# Fitting a minibinder to cytidylate kinase

Let's begin with the surface our binder covers. It lies on cytidylate kinase from Methanobrevibacter smithii, where helices, strands and loops bring hydrophobic side chains together with charged ones, most of them glutamates. The binder is a 63-residue miniprotein with two helices joined by a loop.

Here is the target: MIITVGGLAGTGTTTTAELLSEKLGIPFVSSGSIFRAMAEEKGMSVLEFSEFAESNDNIDKEIDKRQAELAKSSENLILEGRLSAYFVEADLKLWLMAPLDVRAQRISQRESKSVDVAKEEIKIREESEALRYLDIHNIDISNLDIYDLMINTDSFDPESITKIILTTLKVI

And here is the starting binder: MITEEEFLEKYSEYKRKMDEIEKADPYLEDPEAGREYAKYLLKMLDLIIEYGKTQKEEAKLNQ

Backbone model:
């Protein structure tokens, strides 16, 4: 059972992946965790590695390759990552969504900054990332055609989201 | 070969260690926190791969 969990920042992808992992008794790994491990392998801080990655498209491709290889080497795995569904053969491909104001509020609390500051940073970051996804991978992140189930995480609490996903697994 | 119980126990330990580090330093700004986080992540990835091989071998034997 291979499951991907994708979504923009503040949609609850980590929370959902964690709960789903607990309920199914299977591991989860994030693309962010893979990035952090790659930084350590190079002897770089996460910030230094981020700057290095910006000038080296091969780093993004290596993250994709590692995700694909991990999924192929695993019997059961949840992969959490914004682009994971594009590079991984999976039994279920999930996309989590939430309104910008909700995402900004969640991020504001997590990062101890004002909602207005969080909202503006999200807009700038997501515009830049969308351009990068197109340039490096030829991926339009706004196109949801590859996903099997899309859930608005503002409409349901985390336990309810998990129940919806578990029910989906029973019927597919 | 590891058992499902041994896998879940080790996986849960590594995940808990990573979560504790991330809770204390969400951006891994301390270089020591970054190294410790990466240590447990690499152990967790190796464990997942090792257990995945075991499960595939057992599936072949249980035809």
């Amino acid at each position: 059972m291979i499951i991907t969990v994708g979504g923009l920042a503040g949609t609850g992808t980590t929370t959902t992946a964690e709960l789903l992992s607990e309920k199914l008794g299977i591991p989860f790994v994030s693309s962010g965790s893979i990035f952090r491990a790659m930084a350590e392998e190079k002897g770089m801080s996460v910030l230094e590695f981020s700057e290095f990655a910006e000038s080296n498209d091969n780093i993004d491709k290596e993250i994709d390759k590692r995700q694909a290889e991990l999924a192929k080497s695993s019997e059961n795995l949840i992969l959490e990552g914004r682009l994971s569904a594009y590079f991984v053969e999976a039994d279920l491909k999930l996309w989590l969504m939430a309104p910008l104001d909700v995402r900004a509020q969640r991020i504001s609390q997590r990062e101890s900054k004002s909602v207005d500051v969080a909202k503006e940073e999200i807009k700038i970051r997501e515009e830049s990332e969308a351009l990068r996804y197109l340039d490096i991978h030829n991926i339009d992140i706004s196109n949801l055609d590859i996903y099997d189930l899309m859930i608005n995480t503002d409409s349901f609490d985390p336990e309810s989201i998990t129940k919806i996903i578990l029910t989906t697994l029973k019927v597919i | 070969m590891i058992t499902e119980e041994e896998f879940l126990e080790k996986y849960s330990e590594y995940k808990r260690k990573m979560d504790e580090i991330e809770k204390a330093d969400p951006y891994l700004e301390d270089p020591e926190a970054g190294r410790e986080y990466a240590k447990y992540l690499l152990k967790m990835l190796d464990l997942i791969i090792e257990y995945g091989k075991t499960q595939k071998e057992e599936a072949k034997l249980n035809q």

Every structure and binding outcome here is a computational prediction, and none comes from an assay. Each design is made by mutating the best binder so far, which we call the parent.

## Arg35→Tyr + Tyr37→Gln

We start on the binder's second helix, trading a positive charge for a ring and a ring for an amide. The starting binder has no reliable placement on the target, so we cannot say what the old residues touch. Once these mutations are made, the binder is predicted to hold the target more loosely.

Its placement stays uncertain, and we cannot separate the effects of the mutations. We keep the starting sequence.

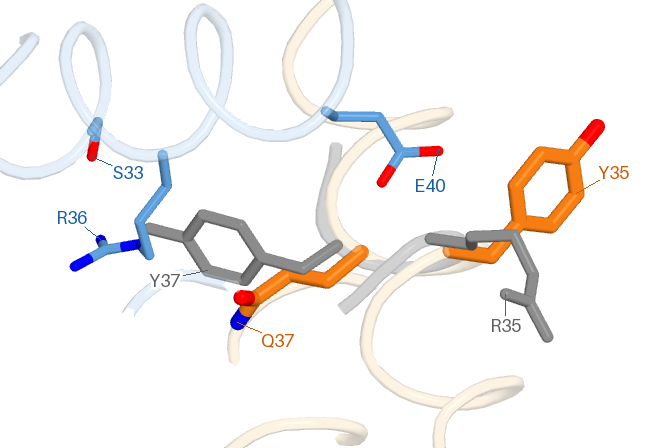
Binder mutations Arg35→Tyr + Tyr37→Gln are shown with target Ser33, Arg36 and Glu40, with old side chains gray, new ones orange and target residues blue. Throughout, dashed lines are the polar contacts of just the one model drawn; the text goes by what most predictions agree on, which may be fewer bonds.

## Leu45→Tyr

Binder Leu45, on the second helix and with no known partners, becomes a larger, aromatic tyrosine. Built from the parent, this design is the weaker binder in the prediction.

Neither version settles convincingly on the target, so contacts offer no explanation. Leucine stays.

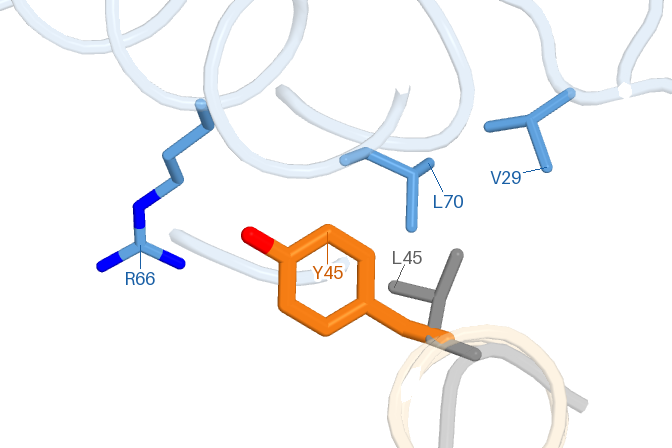
Binder Leu45→Tyr is shown with target Val29, Arg66 and Leu70.

## Glu22→Asn + Ile48→Trp

Now the binder loses a negative charge on its first helix and gains a bulky ring on its second, at positions whose contacts we cannot assign. We examine computed binding, and the result is a loss relative to the parent.

Either mutation could be responsible, and the modelled complex is too uncertain to tell us more. Both are dropped.

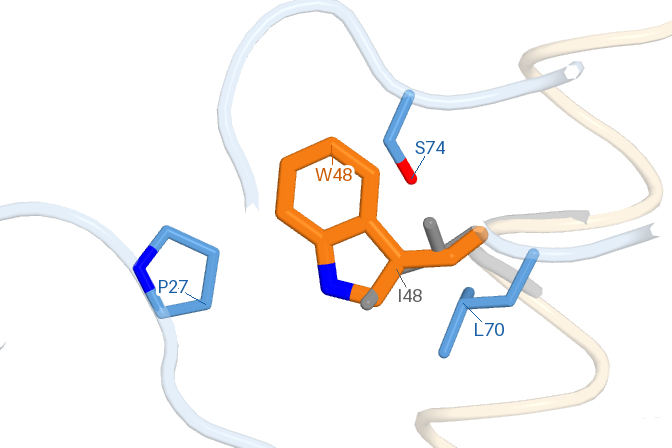
Binder Ile48→Trp is shown with target Pro27, Leu70 and Ser74, with the old binder superimposed on the new pose.

## Ile49→Gln

Binder Ile49 is a branched hydrophobic residue on the second helix, again without assignable contacts. Carrying a polar glutamine there, the binder is expected to bind worse than the parent.

Losing hydrophobic surface might matter, but we have no dependable interface to check that against. We retain isoleucine.

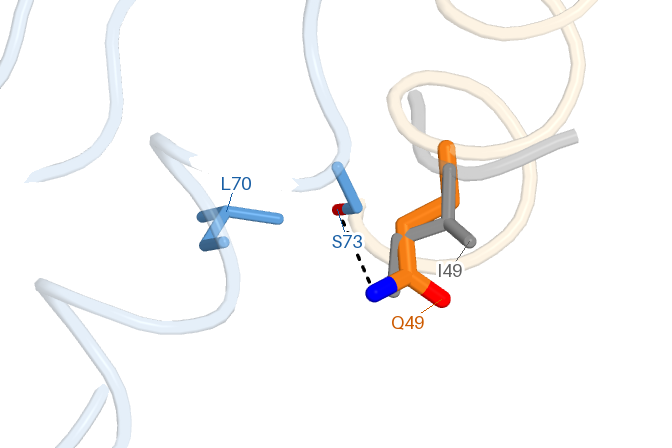
Binder Ile49→Gln appears with target Leu70 and Ser73.

## Glu22→Trp + Gly52→Ser

Here a glutamate on the binder's first helix becomes a large aromatic, and a glycine on the second gains a small polar side chain. What the originals touch is unknown. Against the target, this design is predicted to perform worse than the parent.

Its position is also unresolved, which leaves the cause open. The starting binder remains our parent.

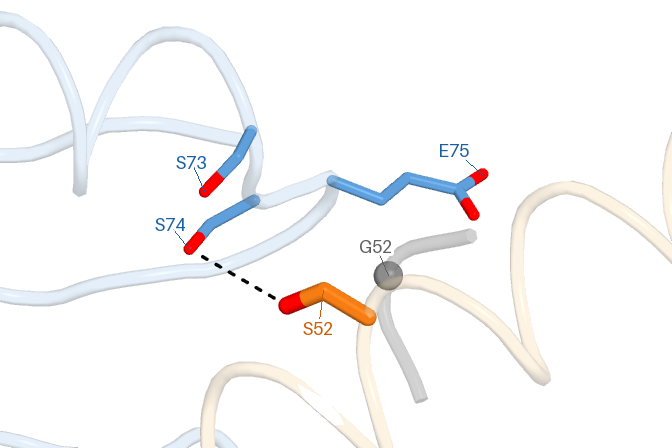
Binder Gly52→Ser appears with target Ser73, Ser74 and Glu75.

## Phe7→Tyr

This mutation adds a hydroxyl to binder Phe7, on the first helix, whose partners in the parent are undefined. With tyrosine in place, the binder grips the target more loosely in the model.

A hydroxyl can be costly to bury, though without a trustworthy placement that is only a guess. Phenylalanine is kept.

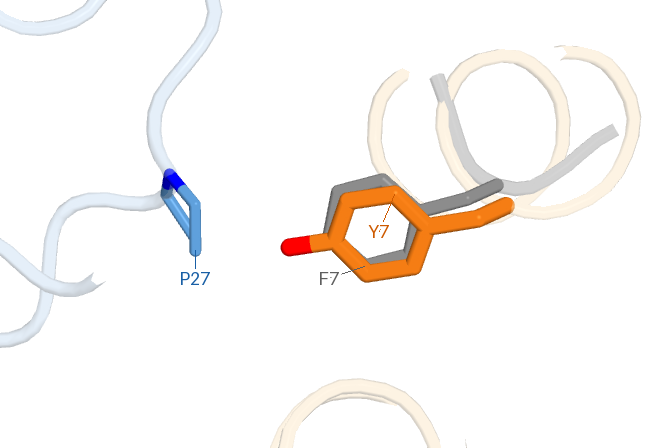
Binder Phe7→Tyr is drawn with target Pro27.

## Tyr11→Gln + Leu42→Tyr

Next, a ring on the binder's first helix becomes an amide, and a leucine on the second becomes a ring. Neither old residue has contacts we can assign. Made from the parent, this design comes out as the stronger predicted binder.

We now have an interface we can read. Binder Gln11 hydrogen-bonds to target Ser21 and to the backbone of target Phe28, while binder Tyr42 hydrogen-bonds to target Glu41. An amide can both donate and accept hydrogen bonds, and a tyrosine hydroxyl suits a carboxylate. Directional bonds from both helices plausibly fix the binder's orientation, although we cannot credit either mutation alone. This design becomes the parent.

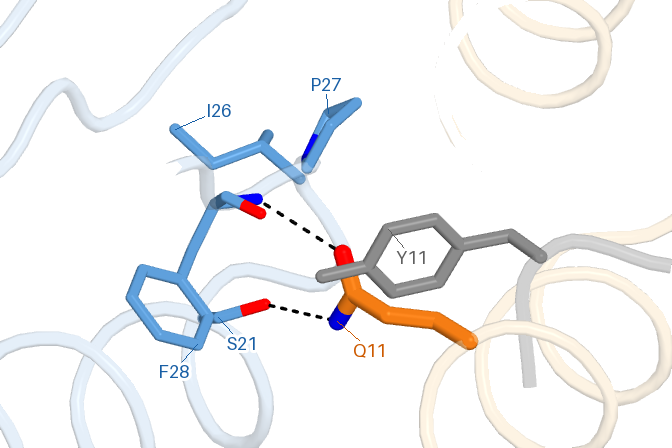
Binder Tyr11→Gln is drawn with target Ser21, Ile26, Pro27 and Phe28.

## Leu45→Phe

In the parent, binder Leu45 rests against target Leu70, and here it becomes phenylalanine. When we look at computed binding, we find rough parity with the parent.

The ring meets target Val29 instead. Elsewhere, binder Glu22 loses its packing against target Arg36, as does binder Tyr37 against target Ser33. The larger residue seems to rearrange contacts for no net benefit, so we keep leucine.

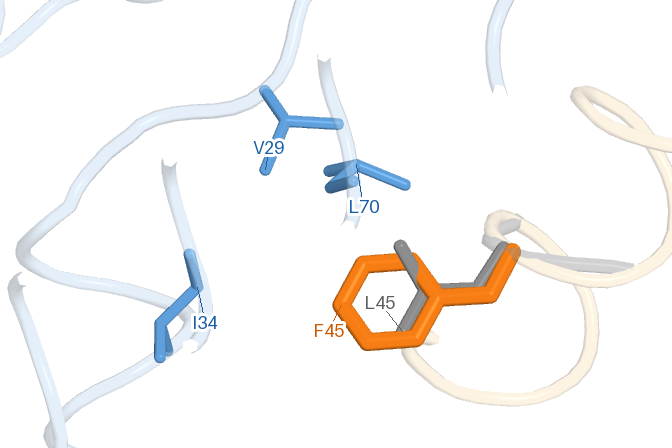
Binder Leu45→Phe is shown with target Val29, Ile34 and Leu70.

## Leu41→Phe

One turn back along the second helix, binder Leu41 lies against target Ser33. Carrying phenylalanine there, the binder is predicted to bind far better than the parent.

The ring keeps that contact and also reaches target Ile34 and Ala37. This stretch of target helix offers small side chains beside a hydrophobic one, and a broad, flat ring probably covers it more fully than leucine can. Because this is the only mutation, we can give it the credit. Phe41 joins Gln11 and Tyr42 in the new parent.

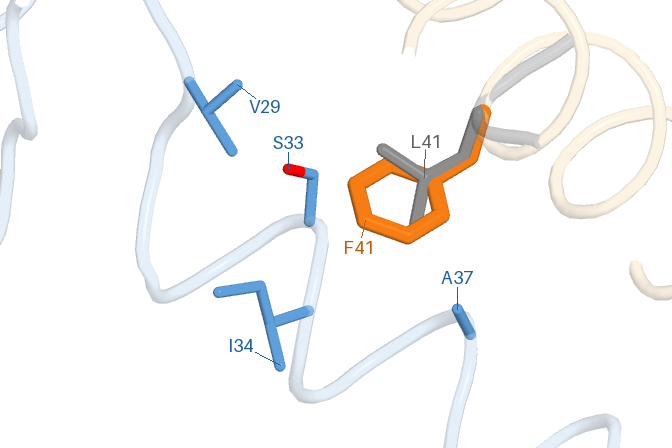
Binder Leu41→Phe is shown with target Val29, Ser33, Ile34 and Ala37.

## Tyr51→Trp

Farther along the second helix, binder Tyr51 hydrogen-bonds to the backbone of target Gly25 and leans on target Pro27. With tryptophan in its place, the design performs on par with the parent in the prediction.

Tryptophan preserves the hydrogen bond but gives up Pro27. Target Gly25 also gains packing from binder Phe7 and a backbone hydrogen bond with binder Gln55, while losing binder Leu8. These exchanges appear to cancel, and tyrosine stays.

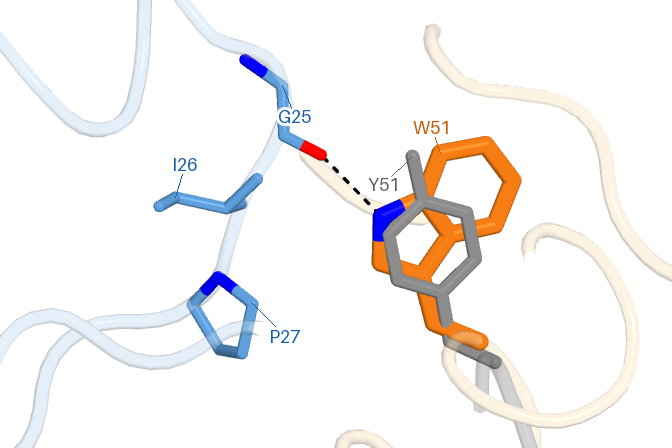
Binder Tyr51→Trp appears with target Gly25, Ile26 and Pro27.

## Arg35→Lys

Binder Arg35, early in the second helix, lies against target Glu40 and hydrogen-bonds to it through the binder's backbone. Once lysine is substituted, the binder is expected to bind much as before.

Lysine keeps the positive charge and the packing beside Glu40, but the hydrogen bond disappears. That suggests this particular bond contributes little. The parent is unchanged.

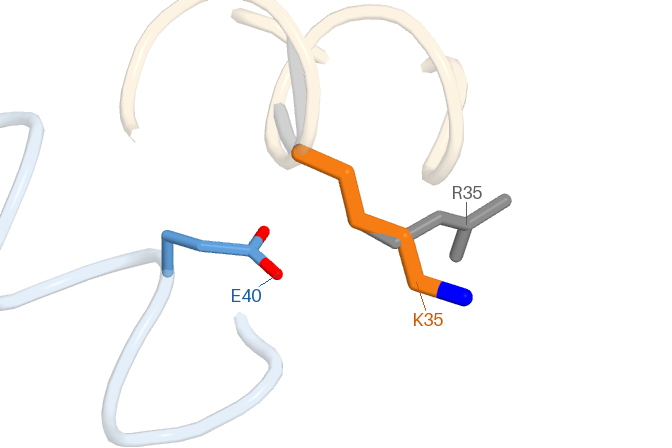
Binder Arg35→Lys appears with target Glu40.

## Pro31→His

Near the start of the second helix, binder Pro31 only grazes target Glu40. The histidine design, built from the parent, is modelled as neither stronger nor weaker.

Histidine makes equally slight contact with Glu40, so the position is probably too peripheral for this swap to matter. We stay with proline.

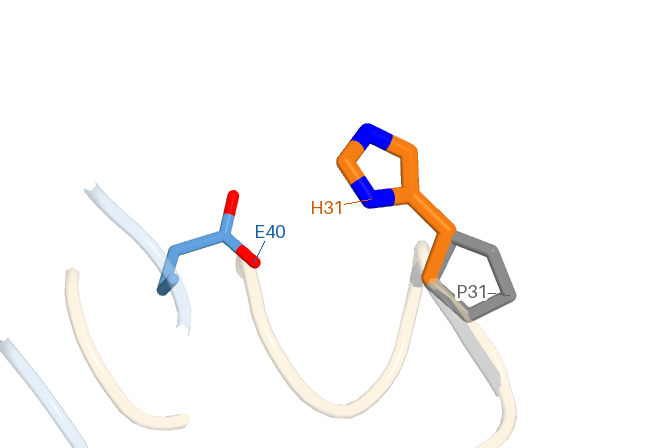
Binder Pro31→His is drawn with target Glu40.

## Glu4→Gln

Binder Glu4, early in the first helix, sits against target Gly25. Glutamine has nearly the same shape without the charge. We check predicted binding, and it is about level with the parent's.

The Gly25 contact survives, although binder Lys56 comes away from target Glu75. The charge at position 4 seems dispensable, but removing it brings no evident advantage, and we keep glutamate.

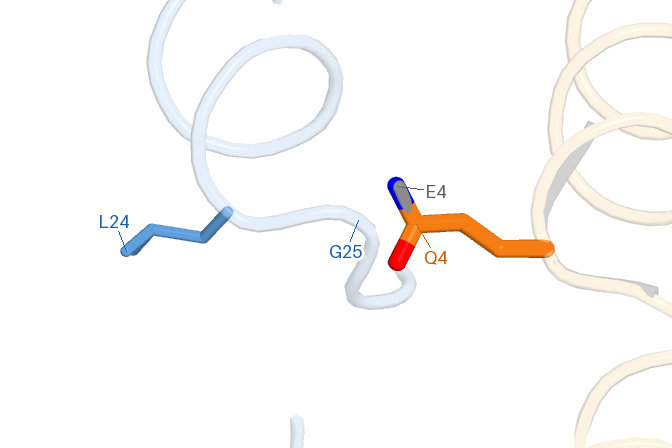
Binder Glu4→Gln is drawn with target Leu24 and Gly25.

## Tyr27→Pro

In the binder's connecting loop, Tyr27 nestles against target Val46 and Leu47, and its backbone hydrogen-bonds to the backbone of Val46. With proline here, the binder is predicted to bind worse than the parent.

Proline still touches both hydrophobic residues, but the backbone bond is gone. It has no amide hydrogen and restricts the loop's shape, and either property could explain the loss. New contacts elsewhere do not compensate: binder Glu29 meets target Leu47, binder Phe41 meets target Val29, and binder Lys56 forms a salt bridge with target Glu75. Tyrosine remains.

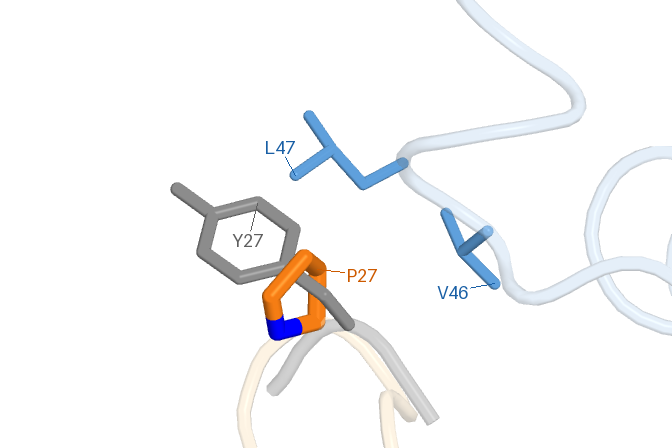
Binder Tyr27→Pro is shown with target Val46 and Leu47.

## Glu22→Asp

Back on the first helix, binder Glu22 lies along target Arg36 and forms a salt bridge with it. Shortening it to aspartate gives a design whose computed performance is on par with the parent's.

The salt bridge persists while the packing is lost, which suggests that charge matters more than length here. We carry on with glutamate.

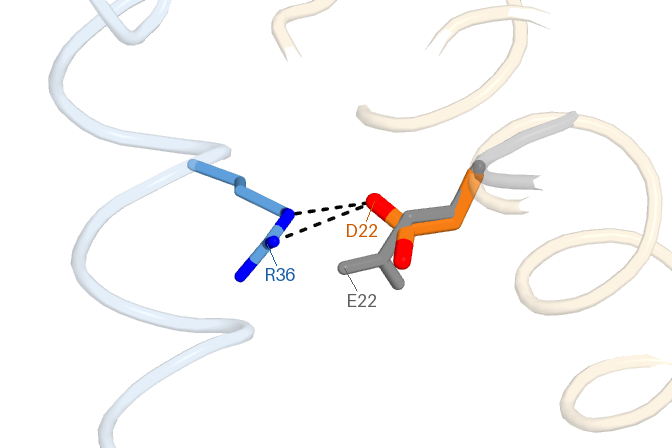
Binder Glu22→Asp is shown with target Arg36.

## Glu29→Asp

The same shortening now comes to the loop, where binder Glu29 just brushes target Ser45. Once aspartate is in, the modelled binder holds the target about as before.

Aspartate also sits at the fringe of Ser45, so there is presumably little to gain or lose. The mutation is not carried forward.

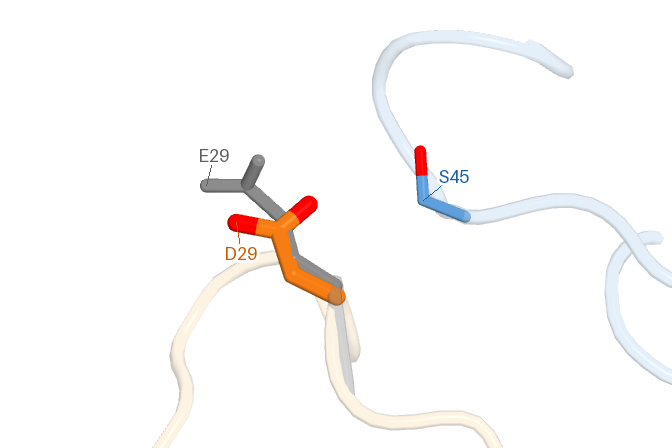
Binder Glu29→Asp appears with target Ser45.

## Lys15→Asn

Binder Lys15, on the first helix, forms a salt bridge with target Glu18 and touches target Phe28. We build the shorter, neutral asparagine into the parent, and the prediction makes it the stronger binder.

Asparagine keeps the Phe28 contact and loses the salt bridge, while binder Lys56 stops packing against target Glu75. The contacts alone don't explain the gain. Perhaps confining and partly desolvating a long, charged lysine costs more than its salt bridge returns. This design becomes the parent.

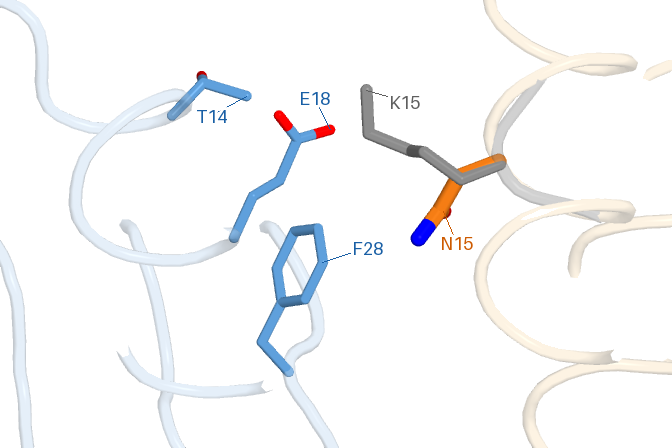
Binder Lys15→Asn appears with target Thr14, Glu18 and Phe28.

## Phe41→Tyr

Binder Phe41 covers target Ser33, Ile34 and Ala37, and this mutation adds a hydroxyl to its ring. On examining computed binding, we find it much the same as the parent's.

Tyrosine covers the same residues, with no new hydrogen bond apparent. Taken with the leucine comparison, this points to the ring as the useful feature. We keep phenylalanine.

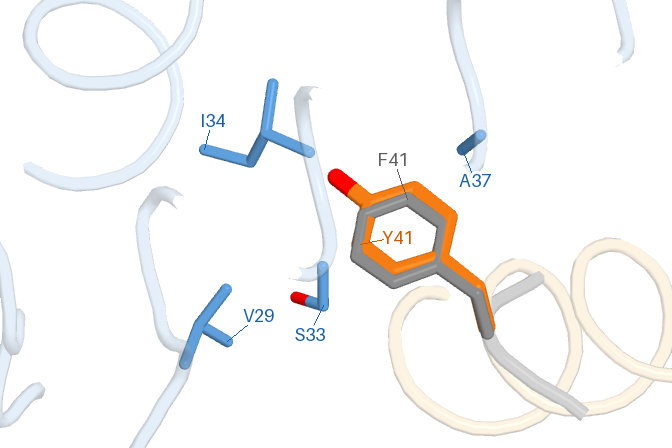
Binder Phe41→Tyr is drawn with target Val29, Ser33, Ile34 and Ala37.

## The resulting binder

Our best design carries Tyr11→Gln + Lys15→Asn + Leu41→Phe + Leu42→Tyr. It is predicted to bind far better than the starting binder, and its interface is modelled with confidence.

Here is its sequence: MITEEEFLEKQSEYNRKMDEIEKADPYLEDPEAGREYAKYFYKMLDLIIEYGKTQKEEAKLNQ

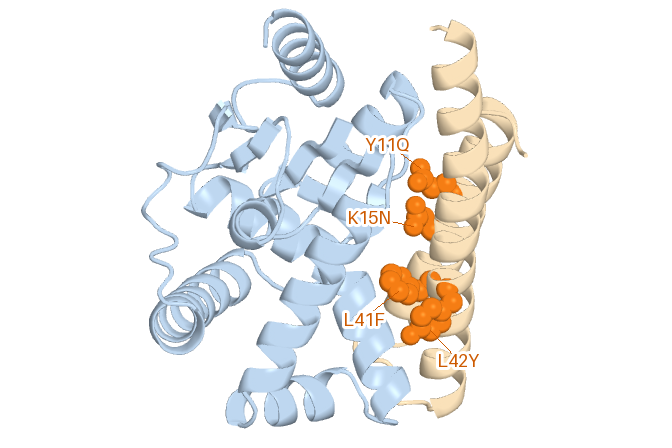
The whole final complex is shown with the target pale blue, the binder pale orange and the side chains that differ from the start as orange spheres.

## What this target wants from a binder

So what do the predictions favor? The clearest preference is for an aromatic ring at binder position 41, either phenylalanine or tyrosine, over target Ser33, Ile34 and Ala37. They also favor a pair tested only together: binder Gln11, bonding to target Ser21 and the Phe28 backbone, and binder Tyr42, bonding to target Glu41. At binder position 15, beside target Phe28, neutral asparagine is preferred to lysine, even at the price of a salt bridge.

Around these positions, the favored design keeps binder Tyr27 paired with the backbone of target Val46, and an acid at binder position 22 facing target Arg36, where either length serves. Hydrophobic binder residues Phe7 and Ile48 meet target Pro27, and binder Leu45 meets target Leu70. The swaps tried at binder positions 4, 29, 31 and 51 make little predicted difference, as do lysine at 35 and phenylalanine at 45.

The predictions argue against proline at binder position 27. They also disfavor tyrosine at 7 or 45, glutamine at 49, and the double mutations involving 35 and 37, 22 and 48, or 22 and 52, though those warnings come from binders with no reliable placement. Overall, they favor a binder that lays a ring across the target's helix, offers hydrogen-bonding partners from both of its own helices, and leaves its loop backbone free to pair with the target's.